# Side chains at the interface: a minibinder for a VRR-NUC protein

The starting design is a 63-residue minibinder that lays two helices, joined by a loop, against a VRR-NUC domain-containing protein from unclassified Caudoviricetes. All structures and binding changes here are a model's predictions rather than laboratory observations.

Target sequence: MASGKEGKIQKECLEAGKKHPEVAWLDRSNSGKVRVRGGFLQLHEIGTPDLIGYTIDARVILIEIKDEDKYAKKNHSMSNEQIERLLDGKKRGAIAGCVCSVEQMYRVFNGEHVGLDDLTL

Starting binder: SSEEEEAAIRRLERFLEISREFLSKLEKGEIPVSRARAEQSMDLLRHMIREVEERLAAKRRAQ

This is the structural model for those sequences.
Amino acid sequence: MASGKEGKIQKECLEAGKKHPEVAWLDRSNSGKVRVRGGFLQLHEIGTPDLIGYTIDARVILIEIKDEDKYAKKNHSMSNEQIERLLDGKKRGAIAGCVCSVEQMYRVFNGEHVGLDDLTL
Amino acid sequence: SSEEEEAAIRRLERFLEISREFLSKLEKGEIPVSRARAEQSMDLLRHMIREVEERLAAKRRAQ
Repeated sequence: MASGKEGKIQKECLEAGKKHPEVAWLDRSNSGKVRVRGGFLQLHEIGTPDLIGYTIDARVILIEIKDEDKYAKKNHSMSNEQIERLLDGKKRGAIAGCVCSVEQMYRVFNGEHVGLDDLTL
Repeated sequence: SSEEEEAAIRRLERFLEISREFLSKLEKGEIPVSRARAEQSMDLLRHMIREVEERLAAKRRAQ
């Protein structure tokens, strides 16, 4: 199940993030992907991140999840809307990143903007 | 398709639910943080909520 690889990473990140000492709340903002010709399509026209939450010190958390194959591609396979949402969040003080592992997500929680500093705009 | 549109709407509604709950807690002072941090997060949340609300209204008009 090709879509299952990214979904597994998302579930692992959510579960690990909910246990992280800096995280007060974390939840999925999406309910899944819609099946279309040739695969699955994310229908986030506004670029809503996969995980949203907040820290114990009230910073907004915005995390996009990609599987490793997608992460390796240009801009980590993010749509323009996904990039705009994360960069705007970063600019406004959010903890924001695009990750393909729990370890990368931990780095985002520590203040690194993983996946955002290497974009070709 | 109708299924694709409903999924998009549910995603936007979930985002709003989470964002509004956090905004409400900040507005009520239920999170013990500095005023500067609370205002920064509230401003971001209000901005995101407005953008998503506009998108959701547009999708509902298209139905």

On binder helix 1, F15, I18 and F22 cover a largely hydrophobic strip including target P49, I52, Y54 and V60, while binder R14 pairs with target D27. On helix 2, R37 and S41 hydrogen-bond to the target's backbone, and binder L44, L45 and M48 gather around target V60 and L62.

Each mutant is built on the best design so far and compared with it.

## R37K

Q: Can lysine stand in for arginine early in helix 2?

A: Predicted binding is reduced with R37K. Arginine forms a salt bridge with target D57, hydrogen-bonds to its backbone and rests against target A58 and R59, despite the latter's like charge. The lysine mutant cannot be placed reliably. Since the charge is preserved, arginine's reach and branched hydrogen-bonding group probably matter.

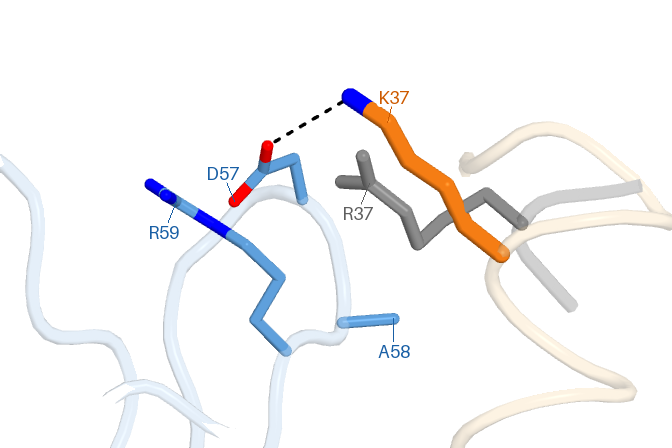
R37K beside target D57, A58 and R59, with the old side chain gray, the new one orange and target residues blue. In every panel, a dashed line is a polar contact in that particular model; the description keeps to bonds found in a majority of the models.

## E4L+R37E

Q: What about leucine near the start of helix 1, with a charge reversal at 37?

A: E4L+R37E gives a predicted loss. Binder E4 originally touches target V36, but the mutant's position is too uncertain to assign new contacts. Glutamate at 37 could repel target D57, although the two replacements cannot be judged separately.

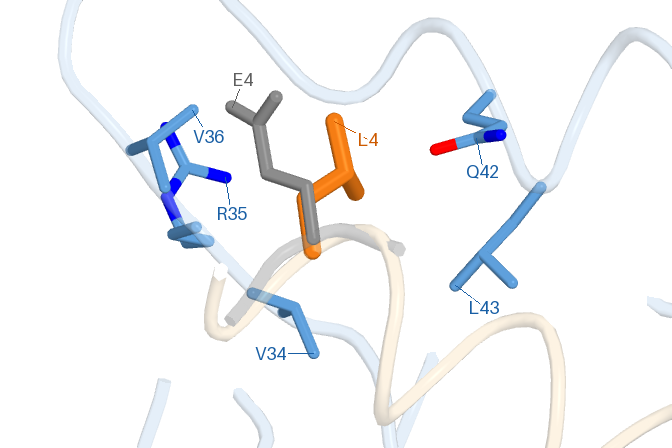
E4L with target V34, V36, Q42 and L43.

## E21M

Q: What happens when a glutamate late in helix 1 becomes methionine?

A: E21M brings a large predicted gain and is carried forward. Glutamate has no lasting contact, whereas methionine lies against target W25 and Y54. A flexible, nonpolar chain suits aromatic surfaces, and this packing apparently outweighs the loss of binder K25's hydrogen bond to target Y54.

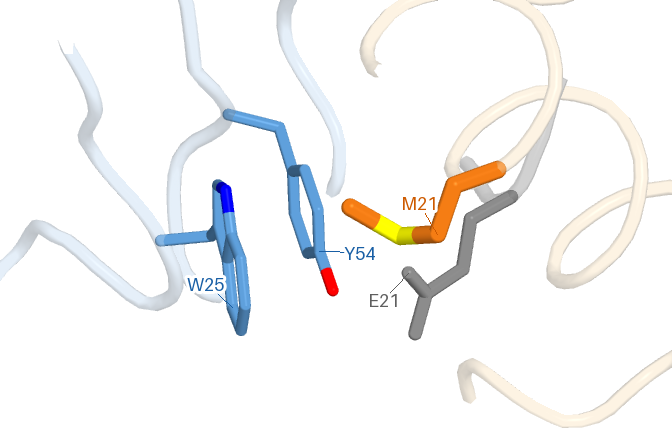
E21M beside target W25 and Y54.

## V52S

Q: Does it matter if a valine in helix 2 becomes a small, polar serine?

A: The modelled interface improves, and V52S joins E21M in the best design so far. Neither side chain steadily touches the target. Binder R11 gains a contact with target T48, so the effect may be indirect, but the contacts offer no clear cause.

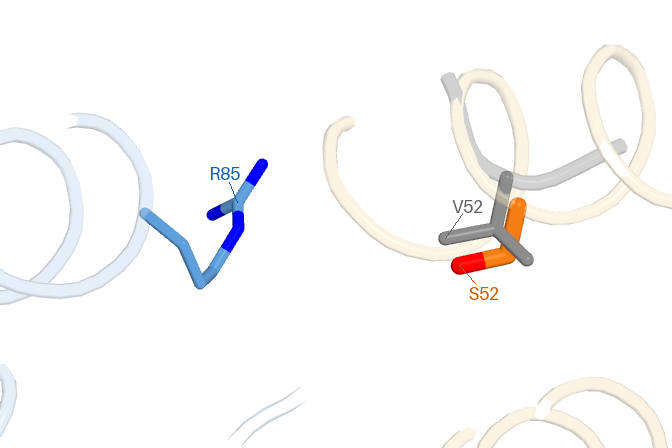
V52S with target R85.

## R14Y

Q: How does tyrosine compare with arginine midway along helix 1?

A: R14Y greatly reduces predicted binding. Tyrosine still touches target S29 and adds S31, but the salt bridge to target D27 becomes a neutral side chain's hydrogen bond. Losing the charge pair is a likely cost. Binder R11 also loses target I46, and binder M48 loses target R85.

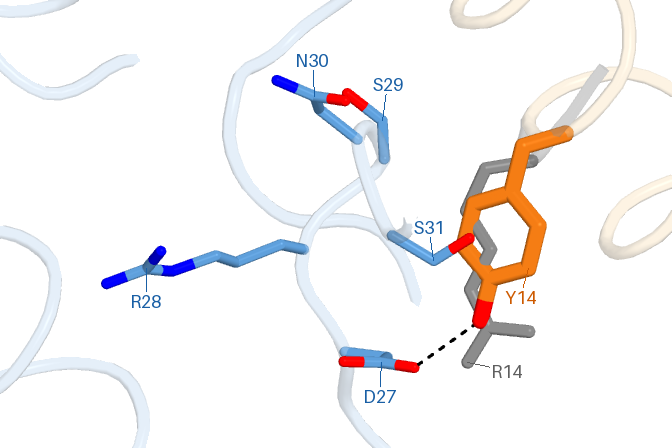
R14Y with target D27, S29 and S31.

## I18E

Q: One turn farther along, what does exchanging isoleucine for glutamate do?

A: The modelled interface deteriorates with I18E. Isoleucine sits against target I52, while glutamate meets target W25 instead and the binder shifts. New contacts form with target Y54, but binder R11 loses its contact with target I46 and its hydrogen bond to the backbone of target T48. A charged group seems poorly suited to this hydrophobic strip.

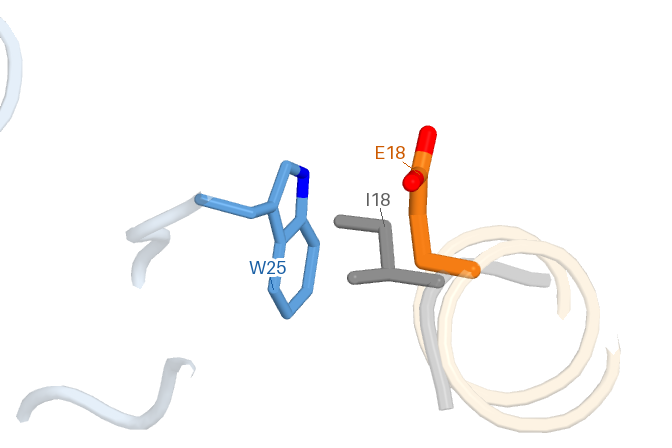
I18E near target W25, with the old binder laid onto the new pose.

## K25E

Q: Suppose the charge is reversed near the end of helix 1?

A: K25E produces a predicted loss. In this design, lysine and glutamate alike only graze target Y54, so direct contacts do not explain the difference.

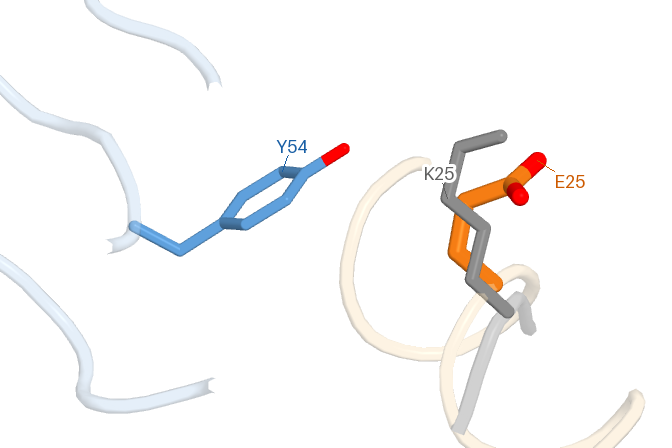
K25E beside target Y54.

## H47W

Q: How does a larger ring fare at position 47 of helix 2?

A: Predicted binding is reduced by H47W. Histidine hydrogen-bonds to target D88 and leans on R92. Tryptophan touches both but lacks the bond, suggesting that this polar site values a well-placed hydrogen bond over extra surface. Binder R11 also loses its bond to the backbone of target P49.

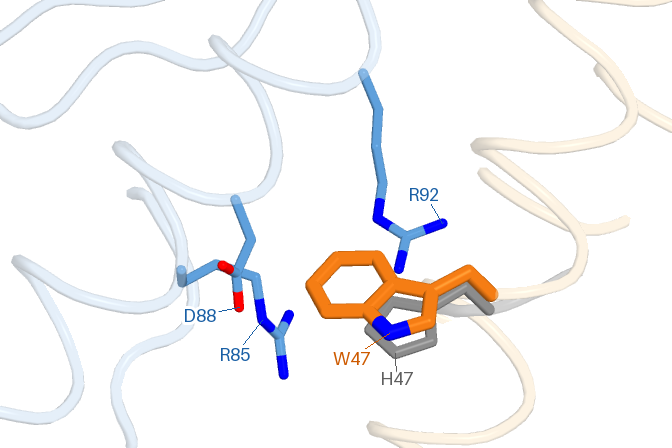
H47W with target R85, D88 and R92.

## M21Y

Q: What if the methionine introduced in helix 1 becomes aromatic?

A: M21Y causes a large predicted loss, so methionine stays. The packing against target W25 and Y54 disappears, and tyrosine finds no stable partner. Neither glutamate nor tyrosine engages this patch, which may need methionine's combination of nonpolar character and flexibility.

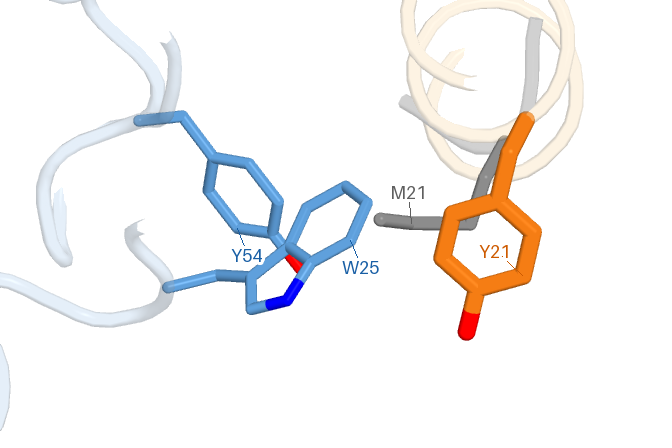
M21Y with target W25 and Y54.

## S19A+M48I

Q: What follows from alanine at 19 in helix 1 together with isoleucine at 48 in helix 2?

A: With S19A+M48I, the modelled interface deteriorates sharply. Alanine loses serine's faint contact with target I52. Isoleucine keeps methionine's contact with target R85 but no longer reaches L62. The shorter, branched chain may leave hydrophobic surface uncovered, though either replacement could contribute.

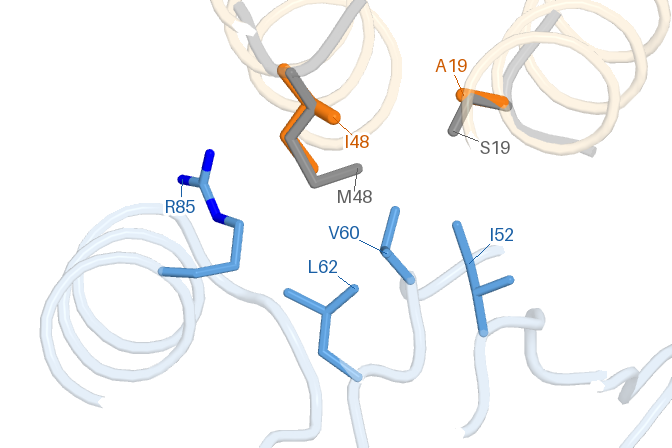
S19A+M48I with target I52, V60, L62 and R85.

## S41W

Q: What does tryptophan do in place of a serine in helix 2?

A: Predicted binding is greatly reduced for S41W. Serine hydrogen-bonds to the backbone of target A58, and the mutant has no dependable bound arrangement. Such a close approach to the backbone probably leaves little room for a bulky double ring.

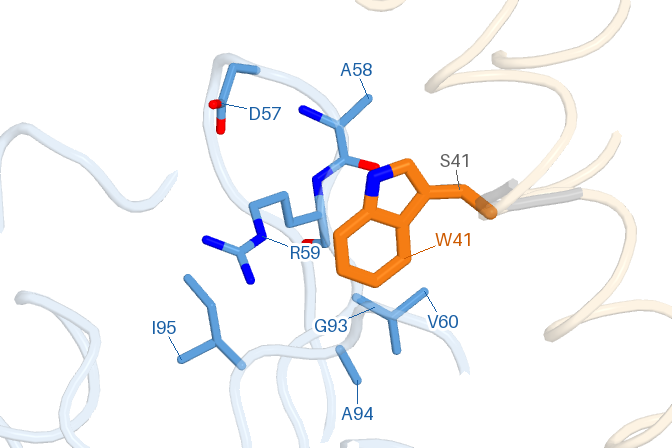
S41W laid onto the earlier design's pose, with target A58, R59, V60 and A94.

## E3D+E5N

Q: What comes of shortening two side chains at the start of helix 1, neutralizing one?

A: E3D+E5N improves predicted binding, and both replacements are kept alongside E21M and V52S. Binder E3 rests on target V36, whereas aspartate only brushes target V34. Binder E5 hydrogen-bonds to target Q42, whereas asparagine has no persistent contact. These thinner contacts do not explain the gain, and neither replacement can be credited alone.

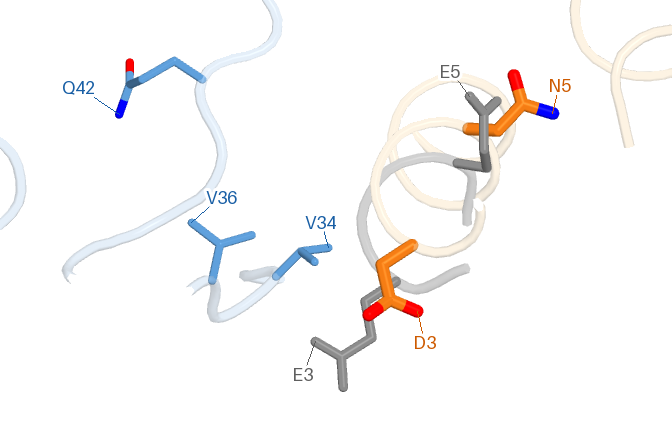
E3D+E5N with target V34, V36 and Q42.

## F22L+L44E

Q: How about leucine at 22 in helix 1, combined with glutamate at 44 in helix 2?

A: F22L+L44E gives a large predicted loss. Binder F22 covers target Y54, A58 and V60, and binder L44 nestles among target V60, G89, R92 and A94. After the replacements, no reliable placement emerges. Shrinking one hydrophobic side chain and charging another plausibly disrupts the packing around target V60, but their shares are unknown.

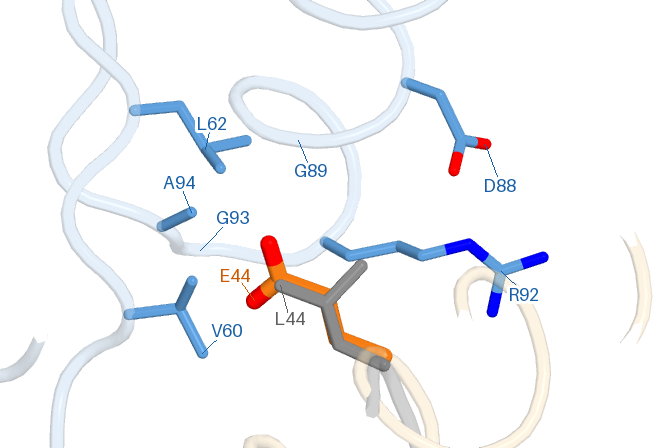
L44E with target V60, G89, R92 and A94.

## R37Y

Q: Back at position 37, what does an aromatic side chain offer?

A: The modelled interface deteriorates greatly with R37Y. Tyrosine touches target D57 and R59, and its backbone hydrogen-bonds to that of D57, but the salt bridge is gone. The binder's loop gains contacts with target I56 while helix 1 loses some of its own. Taken with the lysine result, this suggests a need for both arginine's charge and its shape.

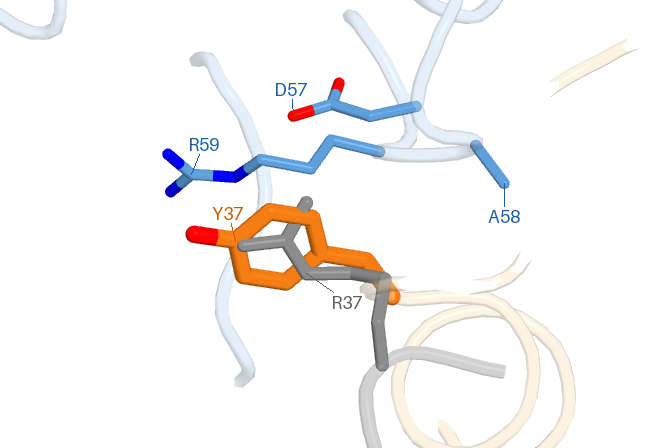
R37Y beside target D57, A58 and R59.

## S19D+L44Y

Q: What if helix 1 takes aspartate at 19 while helix 2 takes tyrosine at 44?

A: A large predicted loss follows from S19D+L44Y. Where serine skims target I52, aspartate hydrogen-bonds to target Y54, and tyrosine retains leucine's target neighbors. Yet the binder shifts, and its A7, A8 and R11 lose target V34, I46 and S29, respectively. Fitting the larger ring or the new charge may pull helix 1 out of place.

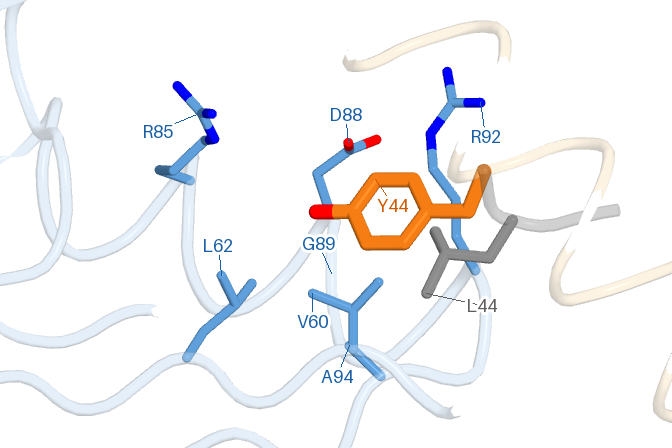
L44Y with target V60, G89, R92 and A94.

## F15L

Q: Can leucine do the work of phenylalanine in the middle of helix 1?

A: F15L reduces predicted binding. Leucine keeps target T48 and I52 but loses P49, probably because it spans less surface than the ring. Binder A7, A8 and L44 also lose contacts, and a new salt bridge from binder K59 to target E45 does not appear to compensate.

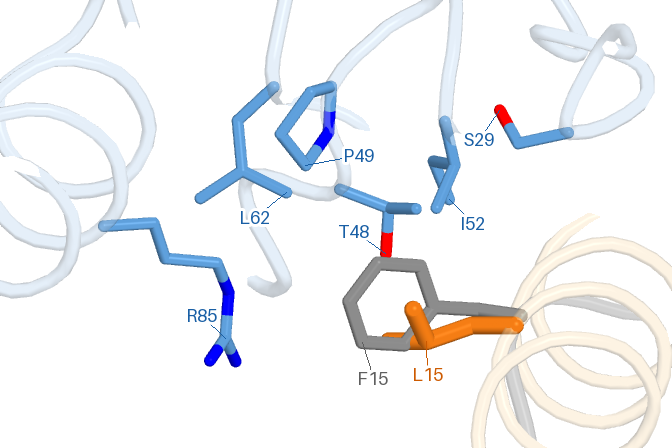
F15L with target T48, P49 and I52.

## What this target wants from a binder

The best design overall carries E3D+E5N+E21M+V52S. Its predicted binding is greatly improved over the start, and its interface is modelled with confidence.

Final binder: SSDENEAAIRRLERFLEISRMFLSKLEKGEIPVSRARAEQSMDLLRHMIRESEERLAAKRRAQ

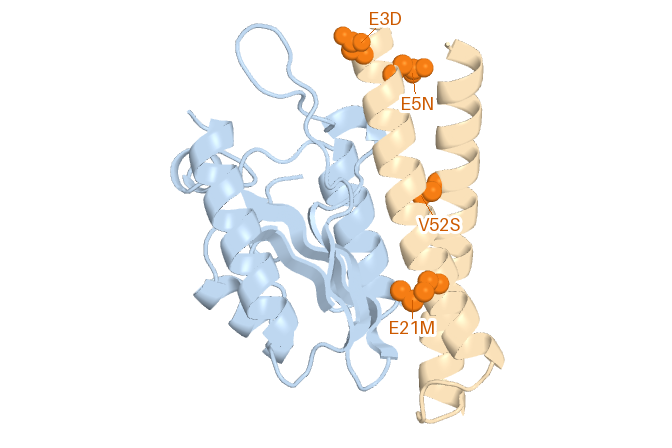
The whole final complex, with the target pale blue, the binder pale orange and the side chains that differ from the start as orange spheres.

The predictions favor a closely fitted hydrophobic center. On helix 1, that means an aromatic ring at 15 over target P49, isoleucine at 18 against target I52, and flexible methionine at 21 against target W25 and Y54. Binder F22, L44 and M48 continue this surface across target V60 and L62, though they are replaced only in double mutants, so their individual importance is less certain.

Around that center, the predictions favor specific polar partners: arginines at 14 and 37 for target D27 and D57, a small serine at 41 for the backbone of target A58, and histidine at 47 for target D88. Binder R11 and E51 form salt bridges with target D50 and R85, respectively, but are never varied.

The predictions argue against charge in the hydrophobic strip, bulky rings at 21, 41 or 47, and substitutes for the arginines at 14 and 37. They also favor judging the interface as a whole, since a new local contact can come with losses elsewhere.